# Walking a minibinder across the arginine and hydrophobic face of a VapC family toxin

The most distinctive residue of this site is an arginine in a helix of the target, with a second arginine one helical turn further on. The target is a VapC family toxin from the DPANN group, the toxin half of a type II toxin-antitoxin system. The binder is a 92-residue minibinder built mostly from helices.

Target sequence: MNQEKPGTEQIIYYDTYALYAIALGQENYLSFIKGFHIKTSLMNLYELYYSLLRDGKEQLAERFLLRILPNCIEITPNIVKNAAKFRLQYSKLKLSYIDCLGYNIAKSHNIKFLTGDPGFRDLPEVIFVR

Starting binder sequence: EEEEEEEDERIERRADRILREVMEEIEEEGGGGDDDEREKLRKMLKKFILKILKAESEEEFQDAVRAFRQVKRLTDGDDEIAGEVLAIILAQ

The two are predicted to dock like this:
């Protein structure tokens, strides 16, 4: 009953896997449309652009980049330091540099990290969707 | 009762803004298509956008999923339009 009040959108950090799924209109991400607002970073958009180029979808890559660019969070020196320490601490998970940056951007802003990468499945503040 | 009507009007206005952006993008990408087919797509897109913005129950959500599938069928499996709609909703 008390949760019926509308208008509060949850900001979520979308990693490259999630961005790719959205860009290709994948139905399994429809659960993360109503009530959500996207944030990401230029590093995730860089990786997405590459992935779409590899798939021969340069026009889509361009449209998506321009559409989402205003929703990028800046990578600060503190985020850089924290992401590096995090990656070293969790080196056995073999997480990429970009994933570690994105996760730590999300952590620094107290927002959840939405990913389809199973390496993050059991980490705190992660929403795992595959 | 009046708050529900105000919320419905707000959602309707938001849906119209999203729809306008999507239709402008389609026209910019070479939308020399048939006027009848473009109008069918516009109607289905608006239907999907309203359903996804209003969905509160699992049944309403599944109804939105069905509308999303119809959008994909009208675009002949070109998932780029479907993805653009989602991106616009999320980026606002």
């Amino acid at each position: 009953m008390n949760q019926e009040k509308p208008g509060t959108e949850q900001i979520i950090y979308y990693d490259t896997y999630a961005l790719y799924a959205i860009a290709l209109g994948q139905e399994n991400y429809l659960s993360f449309i109503k009530g959500f607002h996207i944030k990401t970073s230029l590093m995730n958009l860089y990786e997405l652009y590459y992935s779409l180029l590899r798939d021969g979808k340069e026009q889509l890559a361009e449209r998506f980049l321009l559409r989402i660019l205003p929703n990028c969070i800046e990578i600060t020196p503190n985020i850089v330091k924290n992401a590096a320490k995090f990656r070293l601490q969790y080196s056995k998970l073999k997480l990429s540099y970009i994933d570690c940056l994105g996760y730590n951007i999300a952590k620094s802003h107290n927002i959840k990290f939405l990913t389809g990468d199973p390496g993050f499945r059991d980490l705190p503040e992660v929403i795992f969707v595959r | 009762e009046e708050e529900e009507e105000e919320e419905d009007e707000r959602i309707e206005r938001r849906a119209d803004r999203i729809l306008r952006e999507v239709m402008e993008e389609i026209e910019e990408e070479g939308g020399g298509g048939d006027d009848d087919e473009r109008e069918k797509l516009r109607k289905m897109l608006k239907k999907f956008i309203l359903k996804i913005l209003k969905a509160e129950s699992e049944e309403e959500f599944q109804d939105a999923v069905r509308a999303f599938r119809q959008v994909k069928r009208l675009t002949d499996g070109d998932d780029e339009i479907a993805g653009e709609v989602l991106a616009i909703i999320l980026a606002q």

The distinctive arginine is target R63, and its neighbor is target R67. Beside them, target I22, L30 and I33 form a greasy patch, and target E27 and K34 add charge at its edges. The starting binder set acids on its helices 1 and 4 against the arginines and hydrophobic side chains from helices 2, 3 and 4 against the patch. Every structure and every verdict on binding below was computed, and nothing was measured. Each mutant was built on the best design so far, called the baseline, and compared with it.

Mutant 1 carried R14S/I52G. Binder R14, in helix 1, had no lasting contact with the target, while binder I52, in helix 2, rested against target I33. The binder with R14S/I52G was predicted to underperform the baseline by a wide margin, so the baseline stayed. The model could not place either new residue reliably against the target. Glycine has no side chain to cover I33, which may have contributed.

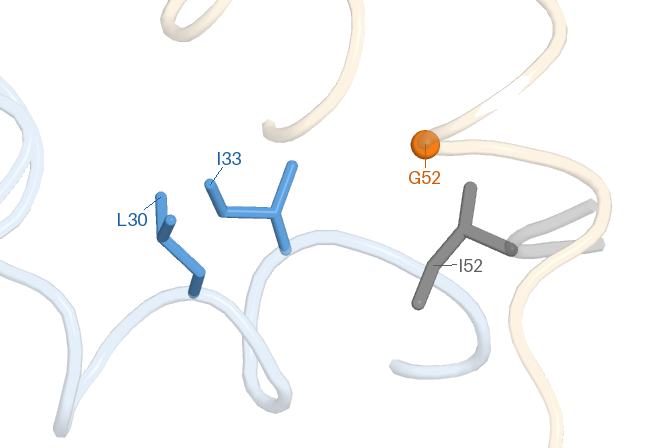
Close-up of I52G, with the old side chain in gray, the new residue in orange and target residues L30 and I33 in blue. Throughout, dashed lines are the polar contacts of just the one model drawn; the text goes by what most predictions agree on, which may be fewer bonds.

Mutant 2 carried E25H/K72E/E80M. Binder E25 (helix 1) paired its charge with target R63, binder K72 (helix 3) hydrogen-bonded to the backbone of target G25, and binder E80 (helix 4) lay against target L60. With E25H/K72E/E80M in place, the target was predicted to be engaged worse than by the baseline, which was kept. H25 still touched R63 but without the salt bridge, E72 lost its contact, and M80 moved to target Q59. Binder R69 also lost its salt bridge with target E27. The loss of charge pairing probably hurt, though the three mutations cannot be separated.

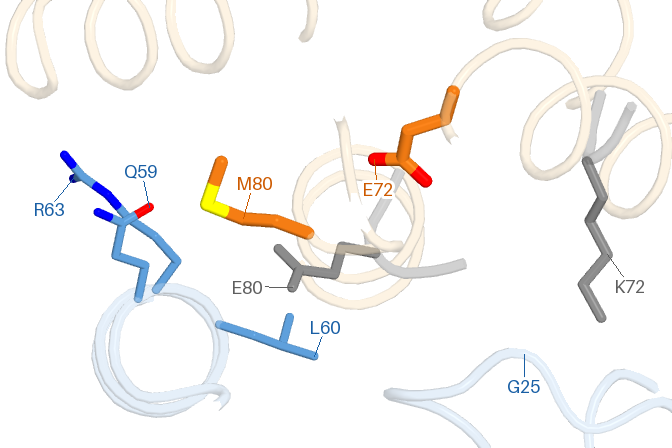
Close-up of E80M and K72E, with target residues G25, Q59, L60 and R63.

Mutant 3 carried G83L/L90W, both in helix 4. Binder G83 only grazed target I22 and A23, whereas binder L90 sat among target Y14, I22, I33 and I38. Carrying G83L/L90W, the binder was predicted to be a much weaker binder than the baseline, and the baseline went forward unchanged. Neither new side chain could be positioned with confidence, so there are no contacts to explain the result. Both mutations added bulk, and crowding is one possible cause.

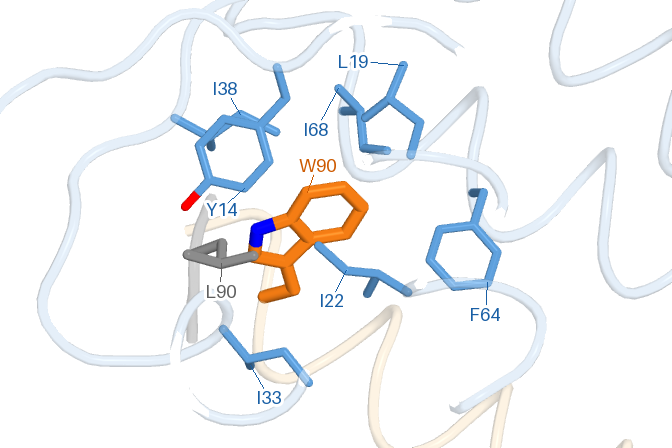
Close-up of L90W, with target residues Y14, L19, I22, I33, I38, F64 and I68.

Mutant 4 carried F68W/G83I/L86Q. Binder F68 (helix 3) touched target G25, E27 and L30. In helix 4, G83 again had only slight contact with I22 and A23, and L86 covered target I22, L30 and I33. The binder with F68W/G83I/L86Q was predicted to fall far short of the baseline, which remained in place. Once more the model gave no dependable placement for the new residues. Glutamine's polar side chain was probably a poor substitute for leucine against three hydrophobic residues, but its share of the loss is unknown.

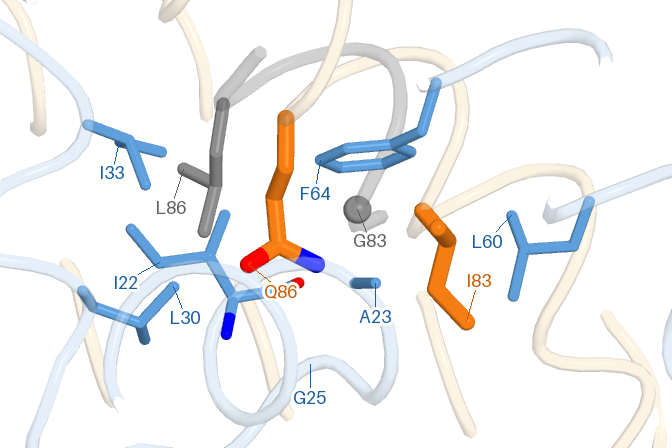
Close-up of L86Q and G83I, with target residues I22, A23, G25, L30, I33, L60 and F64.

Mutant 5 carried R14H/R69I/I88Y. Binder R14 was free of the target, binder R69 (helix 3) formed a salt bridge with target E27, and binder I88 (helix 4) leaned on target R67. With R14H/R69I/I88Y in place, the target was predicted to be engaged far worse than by the baseline, so the mutant was dropped. H14 stayed free, Y88 kept its contact with R67, and I69 still touched E27. Isoleucine has no charge to pair with that glutamate, a likely part of the loss.

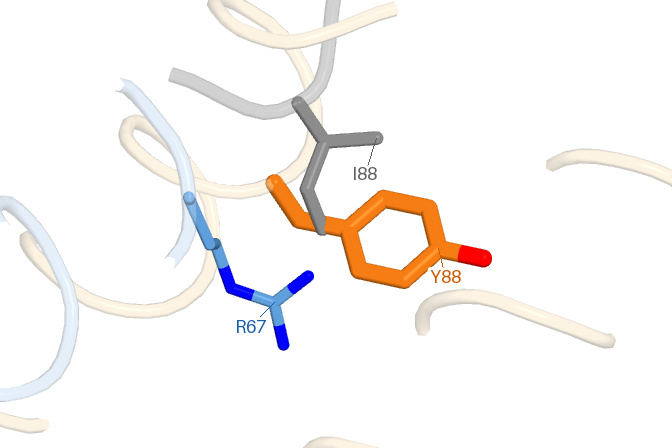
Close-up of I88Y, with target residue R67.

Mutant 6 carried I52L/Q70E. Binder I52 sat against target I33, and binder Q70, in helix 3, had no steady partner on the target. Carrying I52L/Q70E, the binder was predicted to be a stronger binder than the baseline, and it became the new baseline. L52 touched both I33 and target K34, while E70 remained without a partner. Elsewhere, binder E80 gained a salt bridge with target K57, but V65 lost E27 and L90 lost I22. Leucine branches farther from the backbone than isoleucine, which may have helped it reach K34.

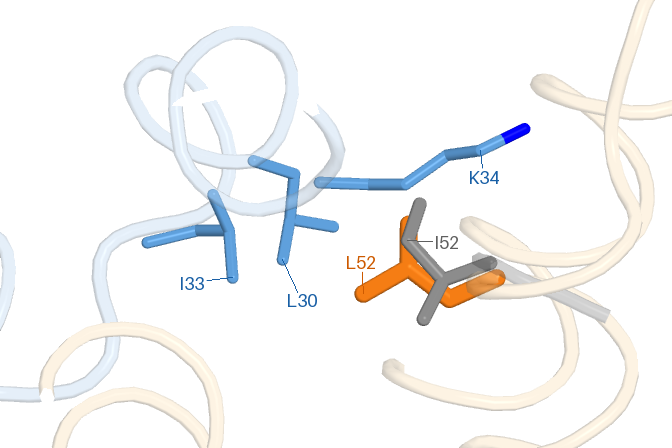
Close-up of I52L, with target residues L30, I33 and K34.

Mutant 7 carried E3A/R10E/E29D, all in helix 1. Binder E3 had no target contact, binder R10 came only fleetingly near target K5, and binder E29 held a salt bridge with target R63. The binder with E3A/R10E/E29D was predicted to perform about as well as the baseline, which was retained. D29 kept the salt bridge with R63, presumably because aspartate carries the same charge. A3 and E10 made no lasting contact, and E80 lost its bridge to K57.

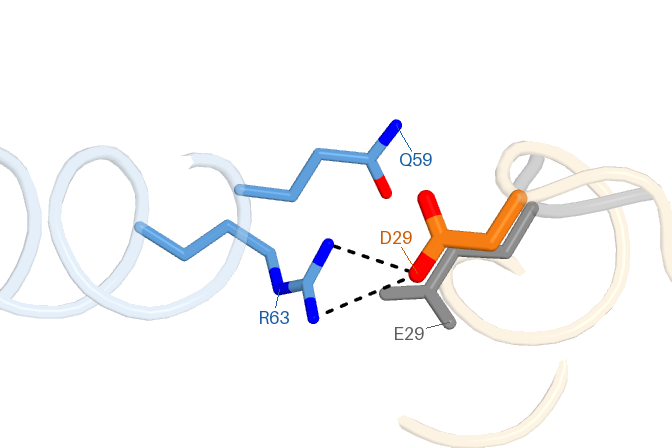
Close-up of E29D, with target residues Q59 and R63.

Mutant 8 carried E29Y/E80I/G83W. Binder E29 was paired with target R63. Binder E80 now bridged both target K57 and R63 while touching L60, and binder G83 skimmed target I22, A23 and G25. With E29Y/E80I/G83W in place, the target was predicted to be engaged worse than by the baseline, and the baseline was kept. W83 covered target A23, L60, R63, F64 and R67, and Y29 and I80 still touched R63. The added contact came with the loss of two acids facing basic residues, which probably outweighed it.

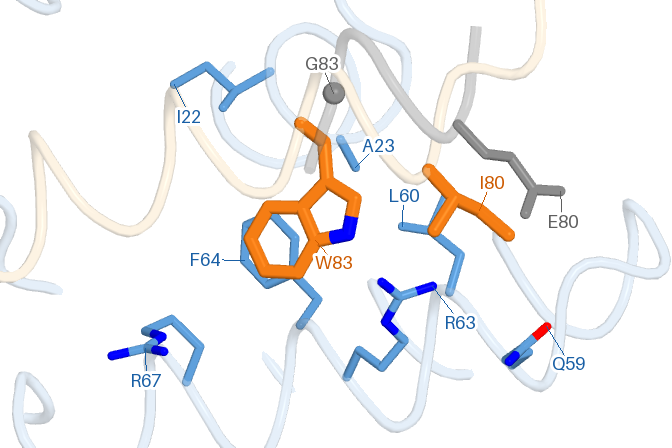
Close-up of G83W and E80I, with target residues I22, A23, Q59, L60, R63, F64 and R67.

Mutant 9 carried K72V/D76G. Binder K72 hydrogen-bonded to the backbone of target G25, and binder D76, in a loop, was clear of the target. Carrying K72V/D76G, the binder was predicted to be a weaker binder than the baseline, which carried on. Neither new residue held a target contact. Binder F48 and F68 both lost target L30, although F61 picked up K34. Valine's side chain cannot form the hydrogen bond that lysine made, a plausible part of the cost.

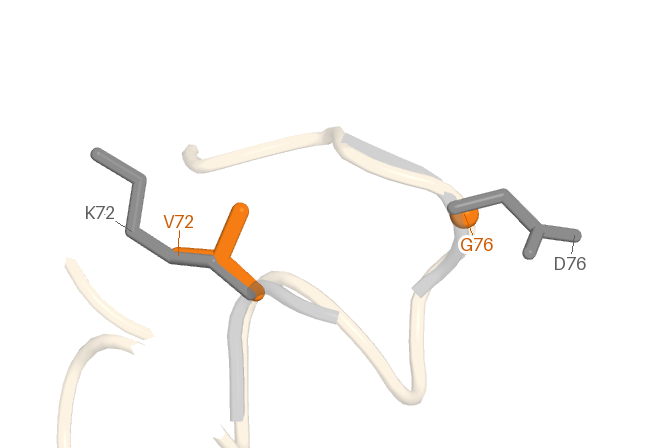
Close-up of K72V and D76G, with the old binder laid onto the new pose and no target residue near enough to be drawn.

Mutant 10 carried E21P/E80N/A91Y. Binder E21 (helix 1) formed a salt bridge with target R67, E80 bridged target K57 and R63, and binder A91 (helix 4) touched R67. The binder with E21P/E80N/A91Y was predicted to underperform the baseline, so nothing was carried forward. P21 touched nothing, and N80 made only marginal contact with K57 and L60. Y91 reached R67 and target P70. The uncharged replacements at 21 and 80 gave up three salt bridges, the likeliest reason for the drop.

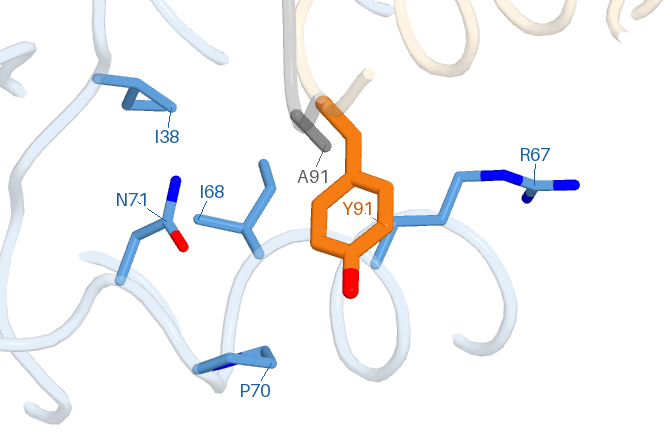
Close-up of A91Y, with target residues I38, R67, I68, P70 and N71.

Mutant 11 carried L52D/L53E, neighbors in helix 2. Binder L52 covered target I33 and K34, and the backbone of binder L53 hydrogen-bonded to K34. With L52D/L53E in place, the target was predicted to be engaged far worse than by the baseline, which was left as it was. D52 had only a faint hold on I33 and K34, and E53 lost the backbone bond. A short charged side chain was probably a poor cover for I33, whatever attraction K34 offered.

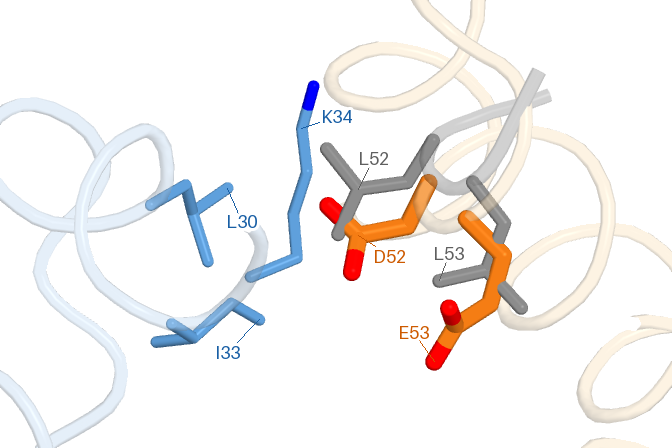
Close-up of L52D and L53E, with target residues L30, I33 and K34.

Mutant 12 carried R14P/R69V/A91S. Binder R14 had no target contact, R69 bridged target E27, and A91 touched target R67. Carrying R14P/R69V/A91S, the binder was predicted to be a weaker binder than the baseline, and it was set aside. P14 stayed out of contact, S91 kept R67, and V69 touched E27 without a charge to offer. Binder K72 formed a new salt bridge with E27, which apparently did not make up for the loss of R69's charge.

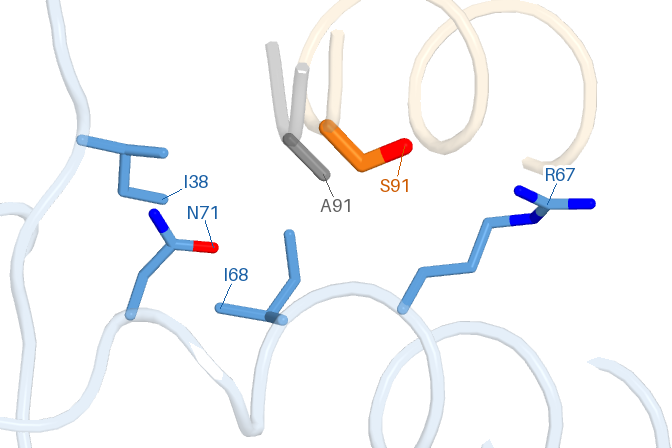
Close-up of A91S, with target residues I38, R67, I68 and N71.

Mutant 13 carried E6N/L52W/K72N. Binder E6 (helix 1) was away from the target, L52 covered target I33 and K34, and K72 held the backbone of target G25. The binder with E6N/L52W/K72N was predicted to fall well below the baseline, which stood. W52 kept both neighbors and even added a backbone hydrogen bond to K34, but A55 lost its own, and N72 lost G25. Tryptophan's bulk may have disturbed the surroundings, though K72N could equally have contributed.

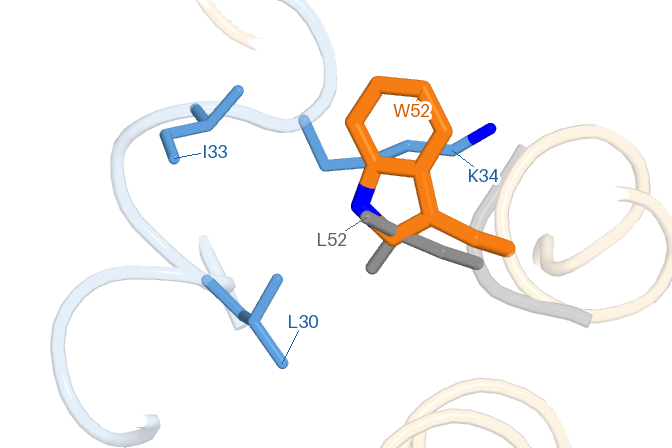
Close-up of L52W, with target residues L30, I33 and K34.

Mutant 14 carried F61M/L90V. Binder F61 (helix 3) lay against target L30 and S31, and binder L90 touched target Y14, I33 and I38. With F61M/L90V in place, the target was predicted to be engaged much worse than by the baseline, so the mutant went no further. M61 kept both of F61's contacts. V90 gained I22 but lost Y14, and binder L52 lost I33. Valine is smaller than leucine and probably filled the pocket less well, while the loss of an aromatic ring at 61 may also have mattered.

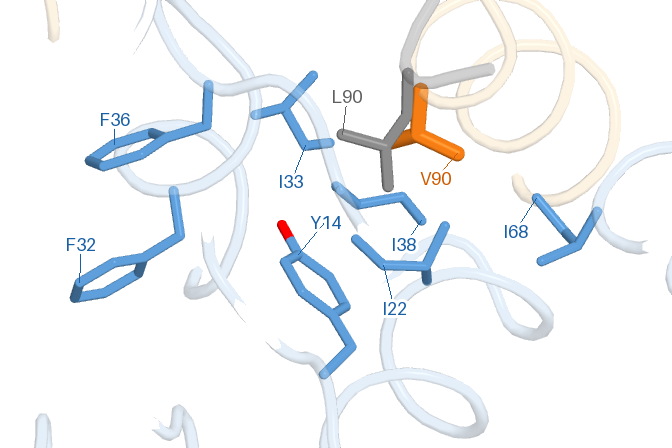
Close-up of L90V, with target residues Y14, I22, F32, I33, F36, I38 and I68.

Mutant 15 carried E21Q/A87L/A91T. Binder E21 formed a salt bridge with target R67, binder A87 (helix 4) touched target F64, and A91 rested on R67. Carrying E21Q/A87L/A91T, the binder was predicted to be a far stronger binder than the baseline, and it became the new baseline. L87 spread over target R63, F64, R67 and I68, Q21 hydrogen-bonded to R67, and T91 kept its contact there. Binder D79 also gained a salt bridge with target K57, while E80 lost its own. The larger hydrophobic side chain at 87 was the most visible gain, but the three mutations were never tested apart.

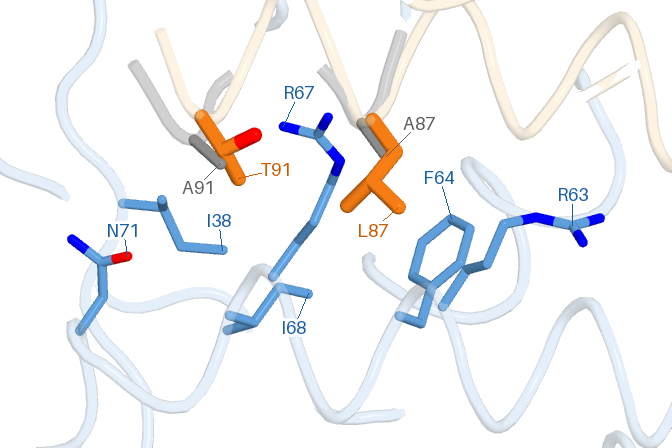
Close-up of A87L and A91T, with target residues I38, R63, F64, R67, I68 and N71.

Mutant 16 carried E29D/V65A. Binder E29 now touched target Q59 as well as pairing with R63, and binder V65 (helix 3) covered target E27 and L30. The binder with E29D/V65A was predicted to match the baseline closely, and the baseline was retained. D29 kept the salt bridge and added a hydrogen bond to Q59. A65 kept only E27, as expected of a smaller side chain, but binder L52 picked up L30. Q21 lost its hydrogen bond to R67, so gains and losses seemed to balance.

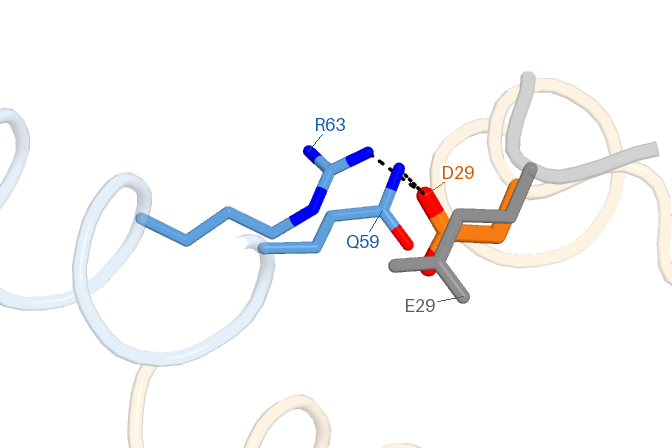
Close-up of E29D, with target residues Q59 and R63.

Mutant 17 carried F48Y/K72I. Binder F48 (helix 2) sat against target L30, and K72 hydrogen-bonded to the backbone of target G25. With F48Y/K72I in place, the target was predicted to be engaged far worse than by the baseline, which was not replaced. Neither Y48 nor I72 held any target contact. Binder F61 moved from L30 and S31 to I33 and K34, and L52 lost I33. Tyrosine's added hydroxyl may have suited the greasy patch poorly, but the loss of K72's hydrogen bond is just as open to blame.

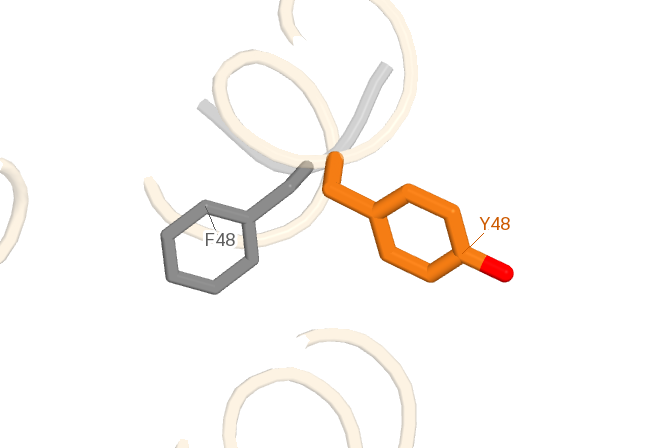
Close-up of F48Y, with the old binder laid onto the new pose and no target residue near enough to be drawn.

Mutant 18 carried E29D/F61Y/V65A, which is mutant 16 with F61Y added. Binder E29 paired with target R63 and touched Q59, F61 covered target L30 and S31, and V65 touched target E27 and L30. Carrying E29D/F61Y/V65A, the binder was predicted to be no different a binder from the baseline, which was kept. D29 held R63 and Q59, A65 kept E27, and Y61 kept L30 and S31 while adding K34. Since mutant 16 had also matched the baseline, F61Y appeared to be tolerated in that setting, perhaps because tyrosine preserves the aromatic ring.

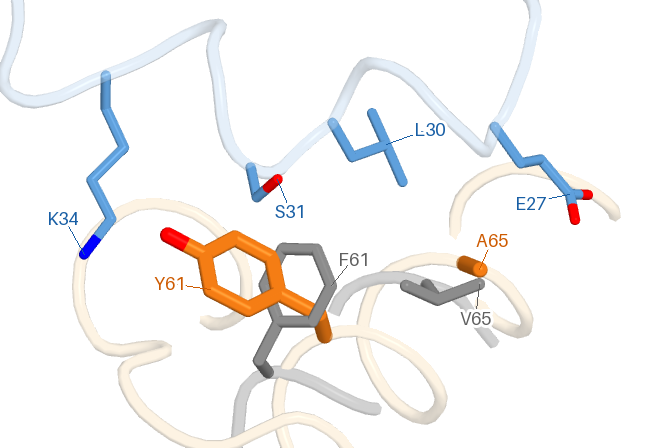
Close-up of F61Y and V65A, with target residues E27, L30, S31 and K34.

The best design overall was mutant 15, which differs from the starting binder by E21Q, I52L, Q70E, A87L and A91T. It was predicted to be far stronger than the start, with a confidently modeled interface.

Final binder sequence: EEEEEEEDERIERRADRILRQVMEEIEEEGGGGDDDEREKLRKMLKKFILKLLKAESEEEFQDAVRAFREVKRLTDGDDEIAGEVLLIILTQ

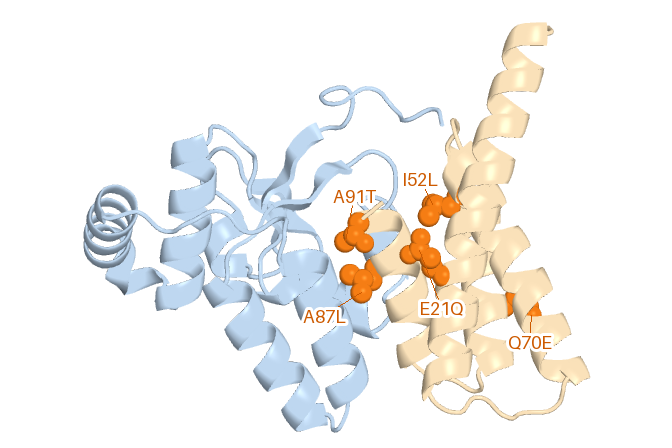
The whole final complex, with the target in pale blue, the binder in pale orange and the side chains that differ from the start as orange spheres.

What this target wants, as far as the predictions go, is a hydrophobic core with charges matched around it. For target I22, L30 and I33, they favor well-fitted hydrophobic side chains at binder positions 48, 52, 68, 86 and 90. Position 52 is the best sampled: leucine appeared in the improved mutant, while glycine, aspartate and tryptophan all came with large losses. At 90, both the larger tryptophan and the smaller valine accompanied large losses, so leucine looks like the safe choice. Position 61 seems to accept phenylalanine or tyrosine, with methionine in doubt. Position 65 tolerated alanine.

Around target R63 and R67, the predictions favor acids at binder 25, 29 and 80. At 29, aspartate served about as well as glutamate, whereas tyrosine came in a weaker mutant. Every uncharged replacement at 80 did too. An acid is not needed everywhere, because glutamine at 21 was part of the strongest design. Leucine at 87 is favored for covering target F64 and I68 along with the aliphatic parts of both arginines, and a small residue such as threonine fits at 91.

On the other edge, the predictions favor keeping arginine at 69 to face target E27, and lysine at 72 to hold the backbone of target G25. Every replacement tried at either position came in a weaker mutant, though always alongside other mutations. The same caution applies to glycine 83, where leucine, isoleucine and tryptophan all appeared in losing combinations. The things to avoid are acids at 52 and 53, uncharged residues where a salt bridge is already in place, and extra bulk added only to gain contact. Changes at 14, which never touched the target, teach little either way.